The target is Capsular polysaccharide assembling protein CapF C-terminal domain-containing protein, from Candidatus Roizmanbacteria, possibly just one domain of it.

Target sequence: MKSVKLRQFTDHRGSLAENTLEKIMLESRHFFVSKSKPGTVRGNHYHKHKSEWFLVIKGECKLCLEDVVTKTGEERAITEKDNVLVHIGPNVAHVFVNTGSSELILLAFVNEVLDHQNPDTYEYKINL

Starting nanobody, numbered sequentially along the chain: EVQLVESGGGLVQAGGSLRLSCVASGITIRKQFMAWYRQPPGNERDWVATILKDETYYADSVKGRFTVSRDNAKNTLYLQMNSLEPEDTATYYCWDTLDKIWGQGTLVTVSS

All structures and binding outcomes here are computed predictions, not measurements.

The first variant combines Lys31Ala, Tyr57Asn, Leu98Gly and Asp99Ser, and the binder ends up with far worse predicted binding. No reliable pose emerges, so only the old contacts offer clues. In the parent sequence, Tyr57 in CDR2 rests on the target's Thr99, and Asp99 in CDR3 forms a salt bridge with the target's Lys125. Shrinking both may remove useful anchors, though no single mutation can be blamed.

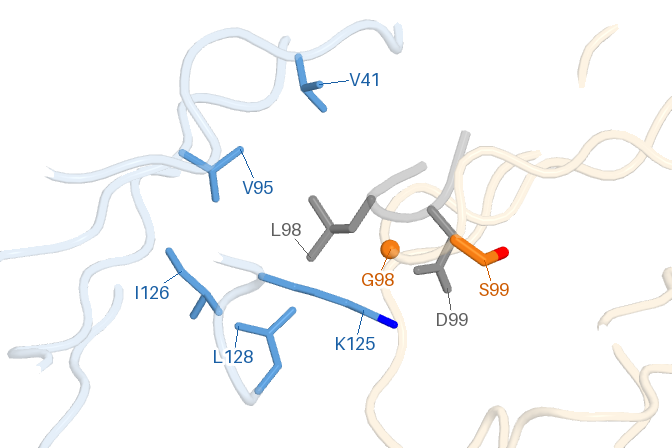
Leu98Gly and Asp99Ser laid onto the parent's pose, with old side chains gray, new ones orange, and target residues, including Val41, Val95 and Lys125, blue. Dashes in these pictures mark polar contacts in a single prediction; the text goes by what most predictions agree on, which may be fewer bonds.

With Phe33Trp in place, predicted binding falls. This CDR1 residue faces a hydrophobic patch, where phenylalanine touches the target's Cys64, Val97 and Leu128. Tryptophan trades Leu128 for Val95, and its larger ring may be an awkward fit.

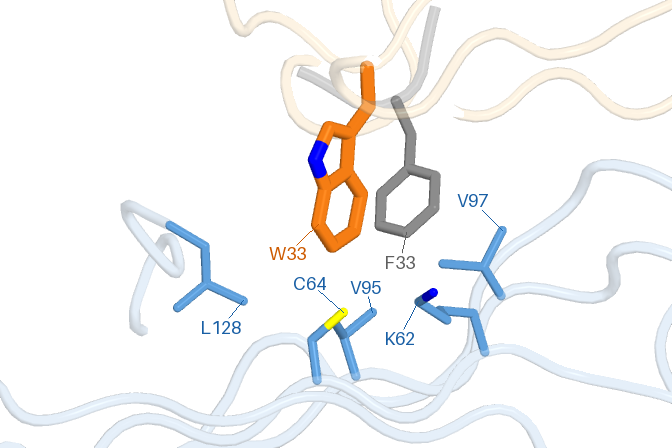
Phe33Trp with the target's Cys64, Val95, Val97 and Leu128.

Phe33Val appears to improve modelled binding. Valine gives up the packing on the target's Cys64 and only grazes Val97 and Leu128, but the binder's Leu98 gains a backbone hydrogen bond to the target's Asn44. A smaller side chain may let CDR3 settle more comfortably. This variant becomes the parent sequence.

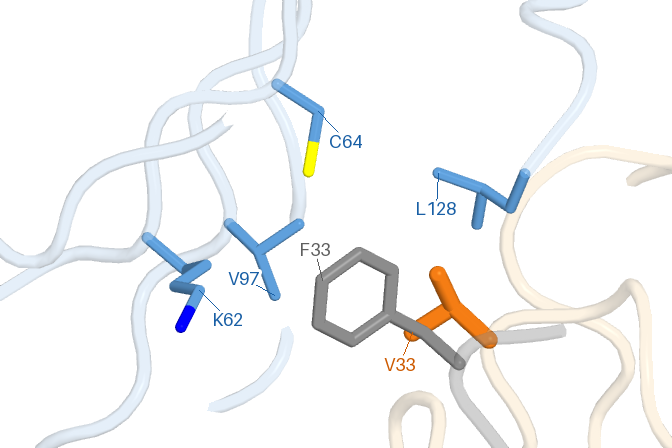
Phe33Val with the target's Cys64, Val97 and Leu128.

With Val33Trp and Ala59Leu, the binder is predicted to hold the target less firmly. Trp33 again reaches the target's Cys64, Val95 and Val97, and Leu59 in CDR2 leans on its Ser101. However, the binder's Leu98 loses its new hydrogen bond, and Lys53 stops packing against the target's Glu75. Given the earlier tryptophan result, bulk at position 33 is the likelier cause.

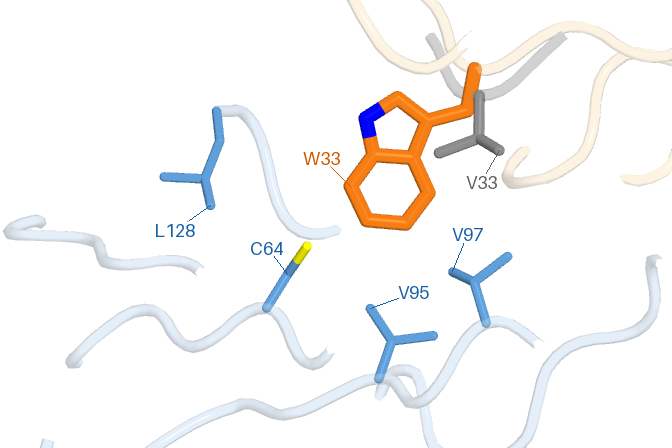
Val33Trp with the target's Cys64, Val95, Val97 and Leu128.

As for Gln32Ile, Lys53Tyr, Tyr57Thr and Leu98Asn, the binder ends up with much weaker predicted binding and no dependable pose. The new side chains cannot reproduce Gln32's hydrogen bond to the target's Lys125 or Lys53's salt bridge to its Glu75. Polar asparagine also seems a poor substitute for leucine against the target's Val95. Any of these could contribute.

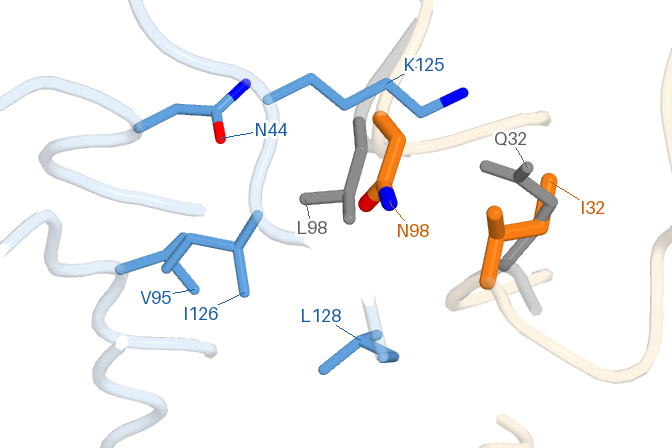
Leu98Asn and Gln32Ile laid onto the parent's pose, with the target's Asn44, Val95 and Lys125.

With Ala59Phe and Leu98Trp in place, predicted binding rises. Phe59 lies against the target's Ser101, which alanine hardly reached. Trp98 exchanges leucine's contacts with the target's Asn44 and Val95 for packing on Lys125, whose long side chain suits a flat aromatic ring. Either mutation or both may account for the gain, and both enter the parent sequence.

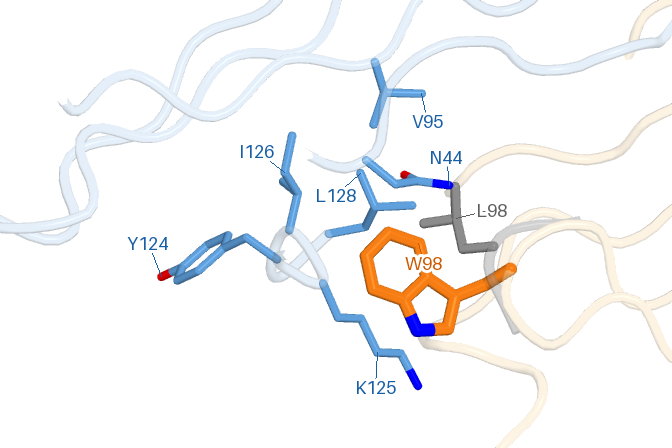
Leu98Trp with the target's Asn44, Val95, Tyr124 and Lys125.

The combination of Leu52Phe, Tyr58Asn, Phe59Gly and Asp99Gln appears to impair modelled binding severely. In CDR2, Phe52 keeps leucine's contact with the target's Lys62 and spreads onto Cys64, Glu75 and Leu128. Meanwhile, the binder's Lys53 loses its packing on Glu75, and Gly59 scarcely reaches the target's Ser101. Crowding or a loosened loop could outweigh the added contacts.

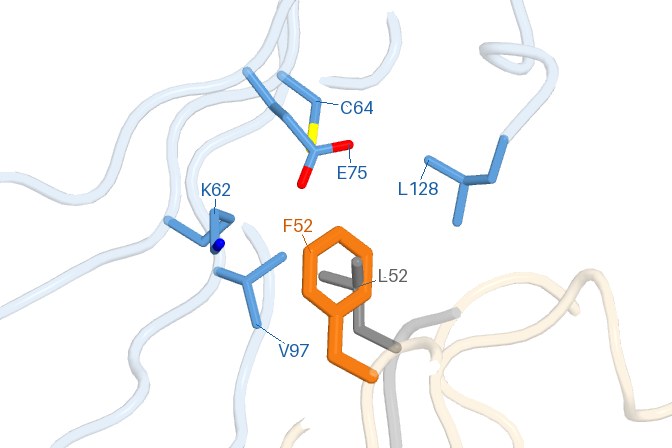
Leu52Phe with the target's Lys62, Cys64, Glu75 and Leu128.

With Leu52Val, Tyr57Leu, Tyr58Phe and Phe59Met, the binder is expected to hold the target far less firmly, and it finds no convincing pose. In the parent sequence, Leu52, Tyr57 and Phe59 meet the target's Lys62, Thr99 and Ser101, respectively. All the replacements are hydrophobic, which suggests that CDR2 also needs particular shapes.

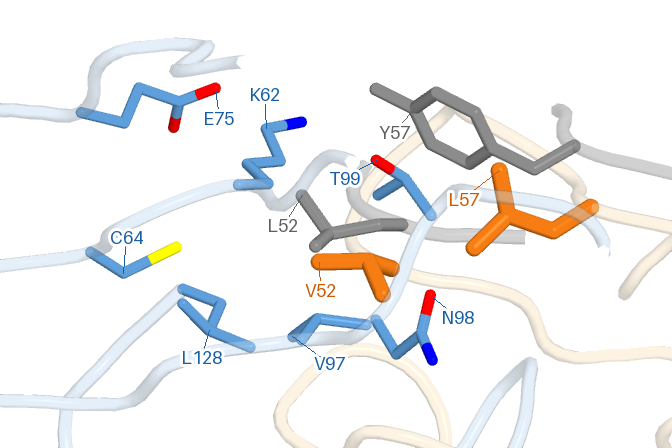
Leu52Val and Tyr57Leu with the target's Lys62, Val97 and Thr99.

As for Lys53Leu and Asp99Gly, the binder ends up with worse predicted binding. Leu53 still touches the target's Leu128 but loses both the packing and the salt bridge with Glu75. Binder position 99 only skims the target's Lys125 before and after, so the missing positive charge is the more evident explanation, although glycine could also loosen CDR3.

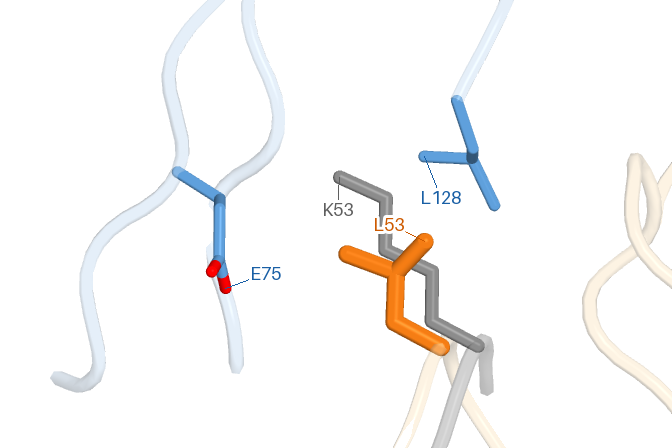
Lys53Leu with the target's Glu75 and Leu128.

With Lys31Arg in place, predicted binding stays about level. Both side chains are long and positive, and both merely brush the target's Leu128 from CDR1. The parent sequence keeps lysine.

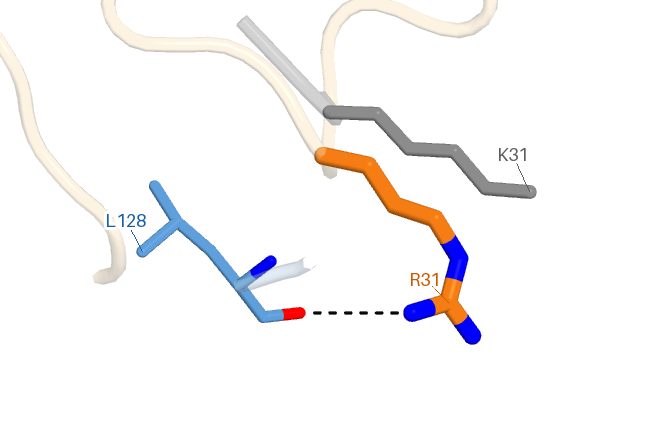
Lys31Arg with the target's Leu128.

Together, Val33Arg, Lys53Asp, Phe59Asn and Trp98Ile appear to weaken modelled binding greatly, leaving no trustworthy pose. On the parent's geometry, Asp53 would face the like charge of the target's Glu75, and Arg33 would bring a bulky, charged group to a hydrophobic patch. The rings that rested on the target's Ser101 and Lys125 are gone too, so there are several plausible causes.

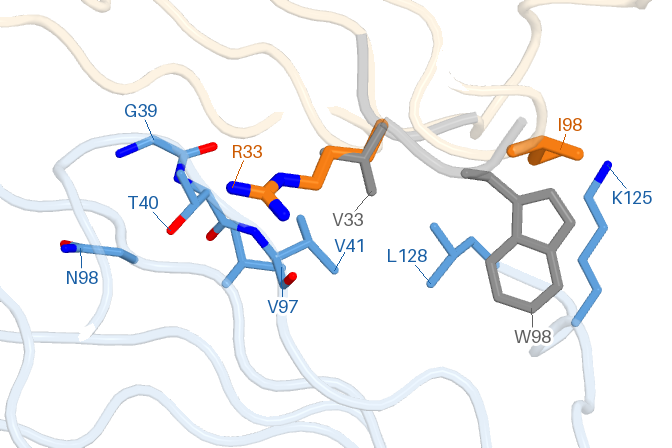
Trp98Ile and Val33Arg laid onto the parent's pose, with the target's Val41, Val97, Lys125 and Leu128.

With Arg30Glu, Lys31Arg, Gln32Val and Lys53Arg, the binder is predicted to hold the target more firmly. Arg31 now makes a backbone-to-backbone hydrogen bond with the target's Leu128, while Glu30 and Val32 touch that residue only lightly. Arg53 preserves lysine's salt bridge to the target's Glu75 and its packing on Glu75 and Leu128. Since Lys31Arg alone made little difference, the gain seems to need at least one of the other mutations. All four join the parent sequence.

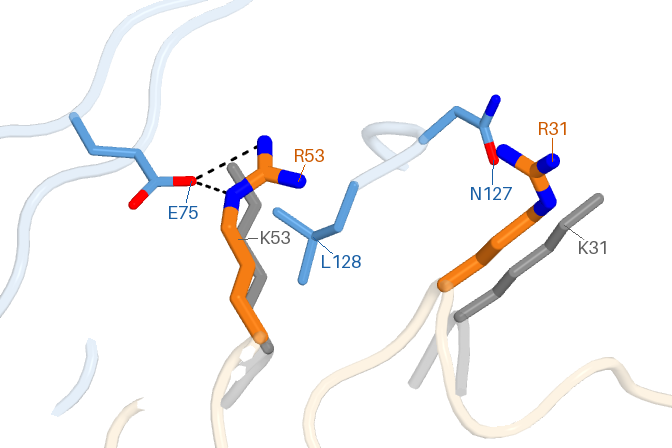
Lys53Arg and Lys31Arg with the target's Glu75, Asn127 and Leu128.

As for Arg31Lys, Val32Lys, Arg53Lys and Trp98Leu, the binder ends up with weaker predicted binding. In the current parent sequence, Trp98 nestles among the target's Val41, Asn44, Val95, Lys125 and Leu128 and hydrogen bonds to the backbone of Ile126. Leucine retains only the Val41 contact. The binder's position 31 also loses its backbone hydrogen bond, and either loss could matter.

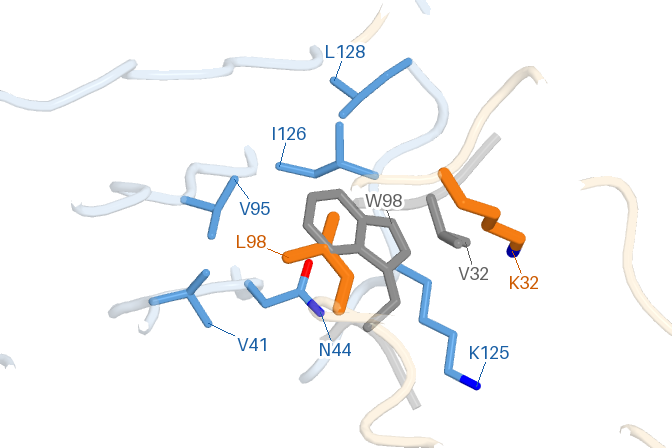
Trp98Leu and Val32Lys with the target's Val41, Val95, Lys125 and Ile126.

With Arg53Tyr and Trp98Phe in place, predicted binding falls sharply. Tyr53 still lies against the target's Glu75 and Leu128 but cannot form a salt bridge. Phe98 keeps most of tryptophan's packing, yet it misses the target's Val41 and has no ring NH to offer the Ile126 backbone. The pair suggests that packing cannot stand in for these polar interactions.

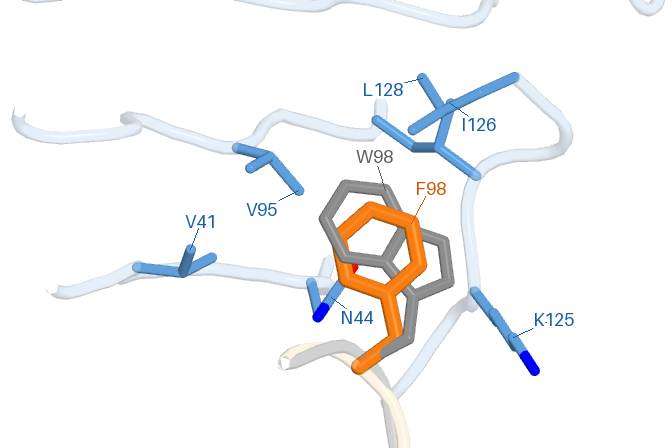
Trp98Phe with the target's Val41, Asn44, Val95, Lys125 and Ile126.

The set of Ile29Val, Val32Ser, Val33Phe and Arg53Lys appears to impair modelled binding heavily. Phe33 presses on the target's Val41, Val97 and Leu128, while the binder's Trp98 loses Val41 and Arg31 loses its backbone hydrogen bond. Lys53 keeps the salt bridge to the target's Glu75 but no longer packs against it. The pattern is consistent with a large residue at position 33 displacing its neighbors, though this variant does not isolate that effect.

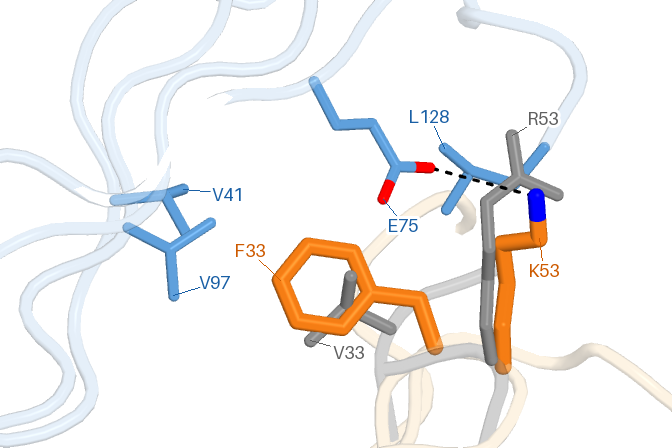
Arg53Lys and Val33Phe with the target's Val41, Glu75, Val97 and Leu128.

With Arg31Phe and Arg53Lys, the binder is predicted to hold the target much less firmly. Phe31 keeps the backbone hydrogen bond to the target's Leu128, and Lys53 keeps arginine's contacts. The binder's Trp98 does shift, leaving the target's Val41 and Asn44 and picking up Val97, but the contacts do not fully explain so large a drop.

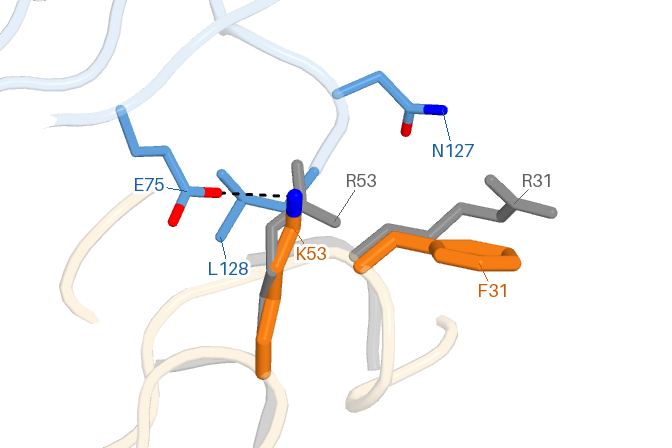
Arg53Lys and Arg31Phe with the target's Glu75, Asn127 and Leu128.

The best design overall carries Arg30Glu, Lys31Arg, Gln32Val, Phe33Val, Lys53Arg, Ala59Phe and Leu98Trp. It is predicted to bind far better than the starting nanobody, with a confidently modelled interface.

Final sequence: EVQLVESGGGLVQAGGSLRLSCVASGITIERVVMAWYRQPPGNERDWVATILRDETYYFDSVKGRFTVSRDNAKNTLYLQMNSLEPEDTATYYCWDTWDKIWGQGTLVTVSS

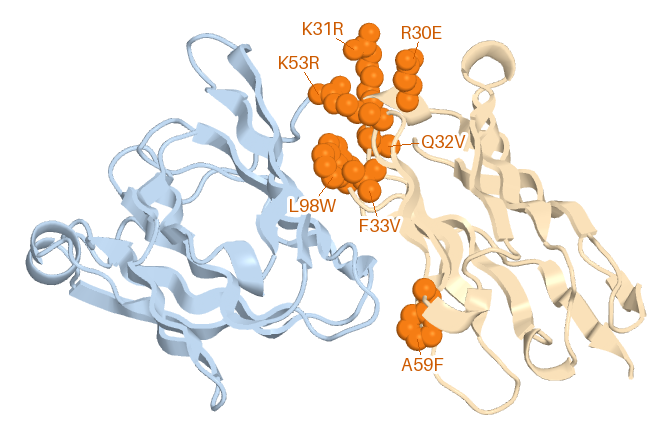
The whole final complex, with the target pale blue, the binder pale orange and side chains that differ from the start as orange spheres.

Against this target, the predictions favor a small hydrophobic residue at binder position 33, where valine does better than phenylalanine or tryptophan in otherwise identical designs. The remaining preferences come from combined mutations and are less certain. Position 98 appears to want tryptophan, which fills the space between the target's Val41, Val95 and Lys125 and hydrogen bonds to Ile126. Position 53 favors a positive charge facing the target's Glu75, with arginine in the best design. Arg31 is also worth keeping, though its hydrogen bond to the target's Leu128 uses only the backbone.

Around this core, the favored design places Leu52, Tyr57 and Phe59 against the target's Lys62, Thr99 and Ser101, and its Glu44, Glu55 and Asp99 pair with the target's Lys37, Lys62 and Lys125. Binder residues Tyr37, Trp47, Asp60 and Thr97 add further contacts but are never varied. The predictions argue against bulk at position 33, a neutral or acidic residue at 53, replacing Trp98, and extensive reshaping of CDR2.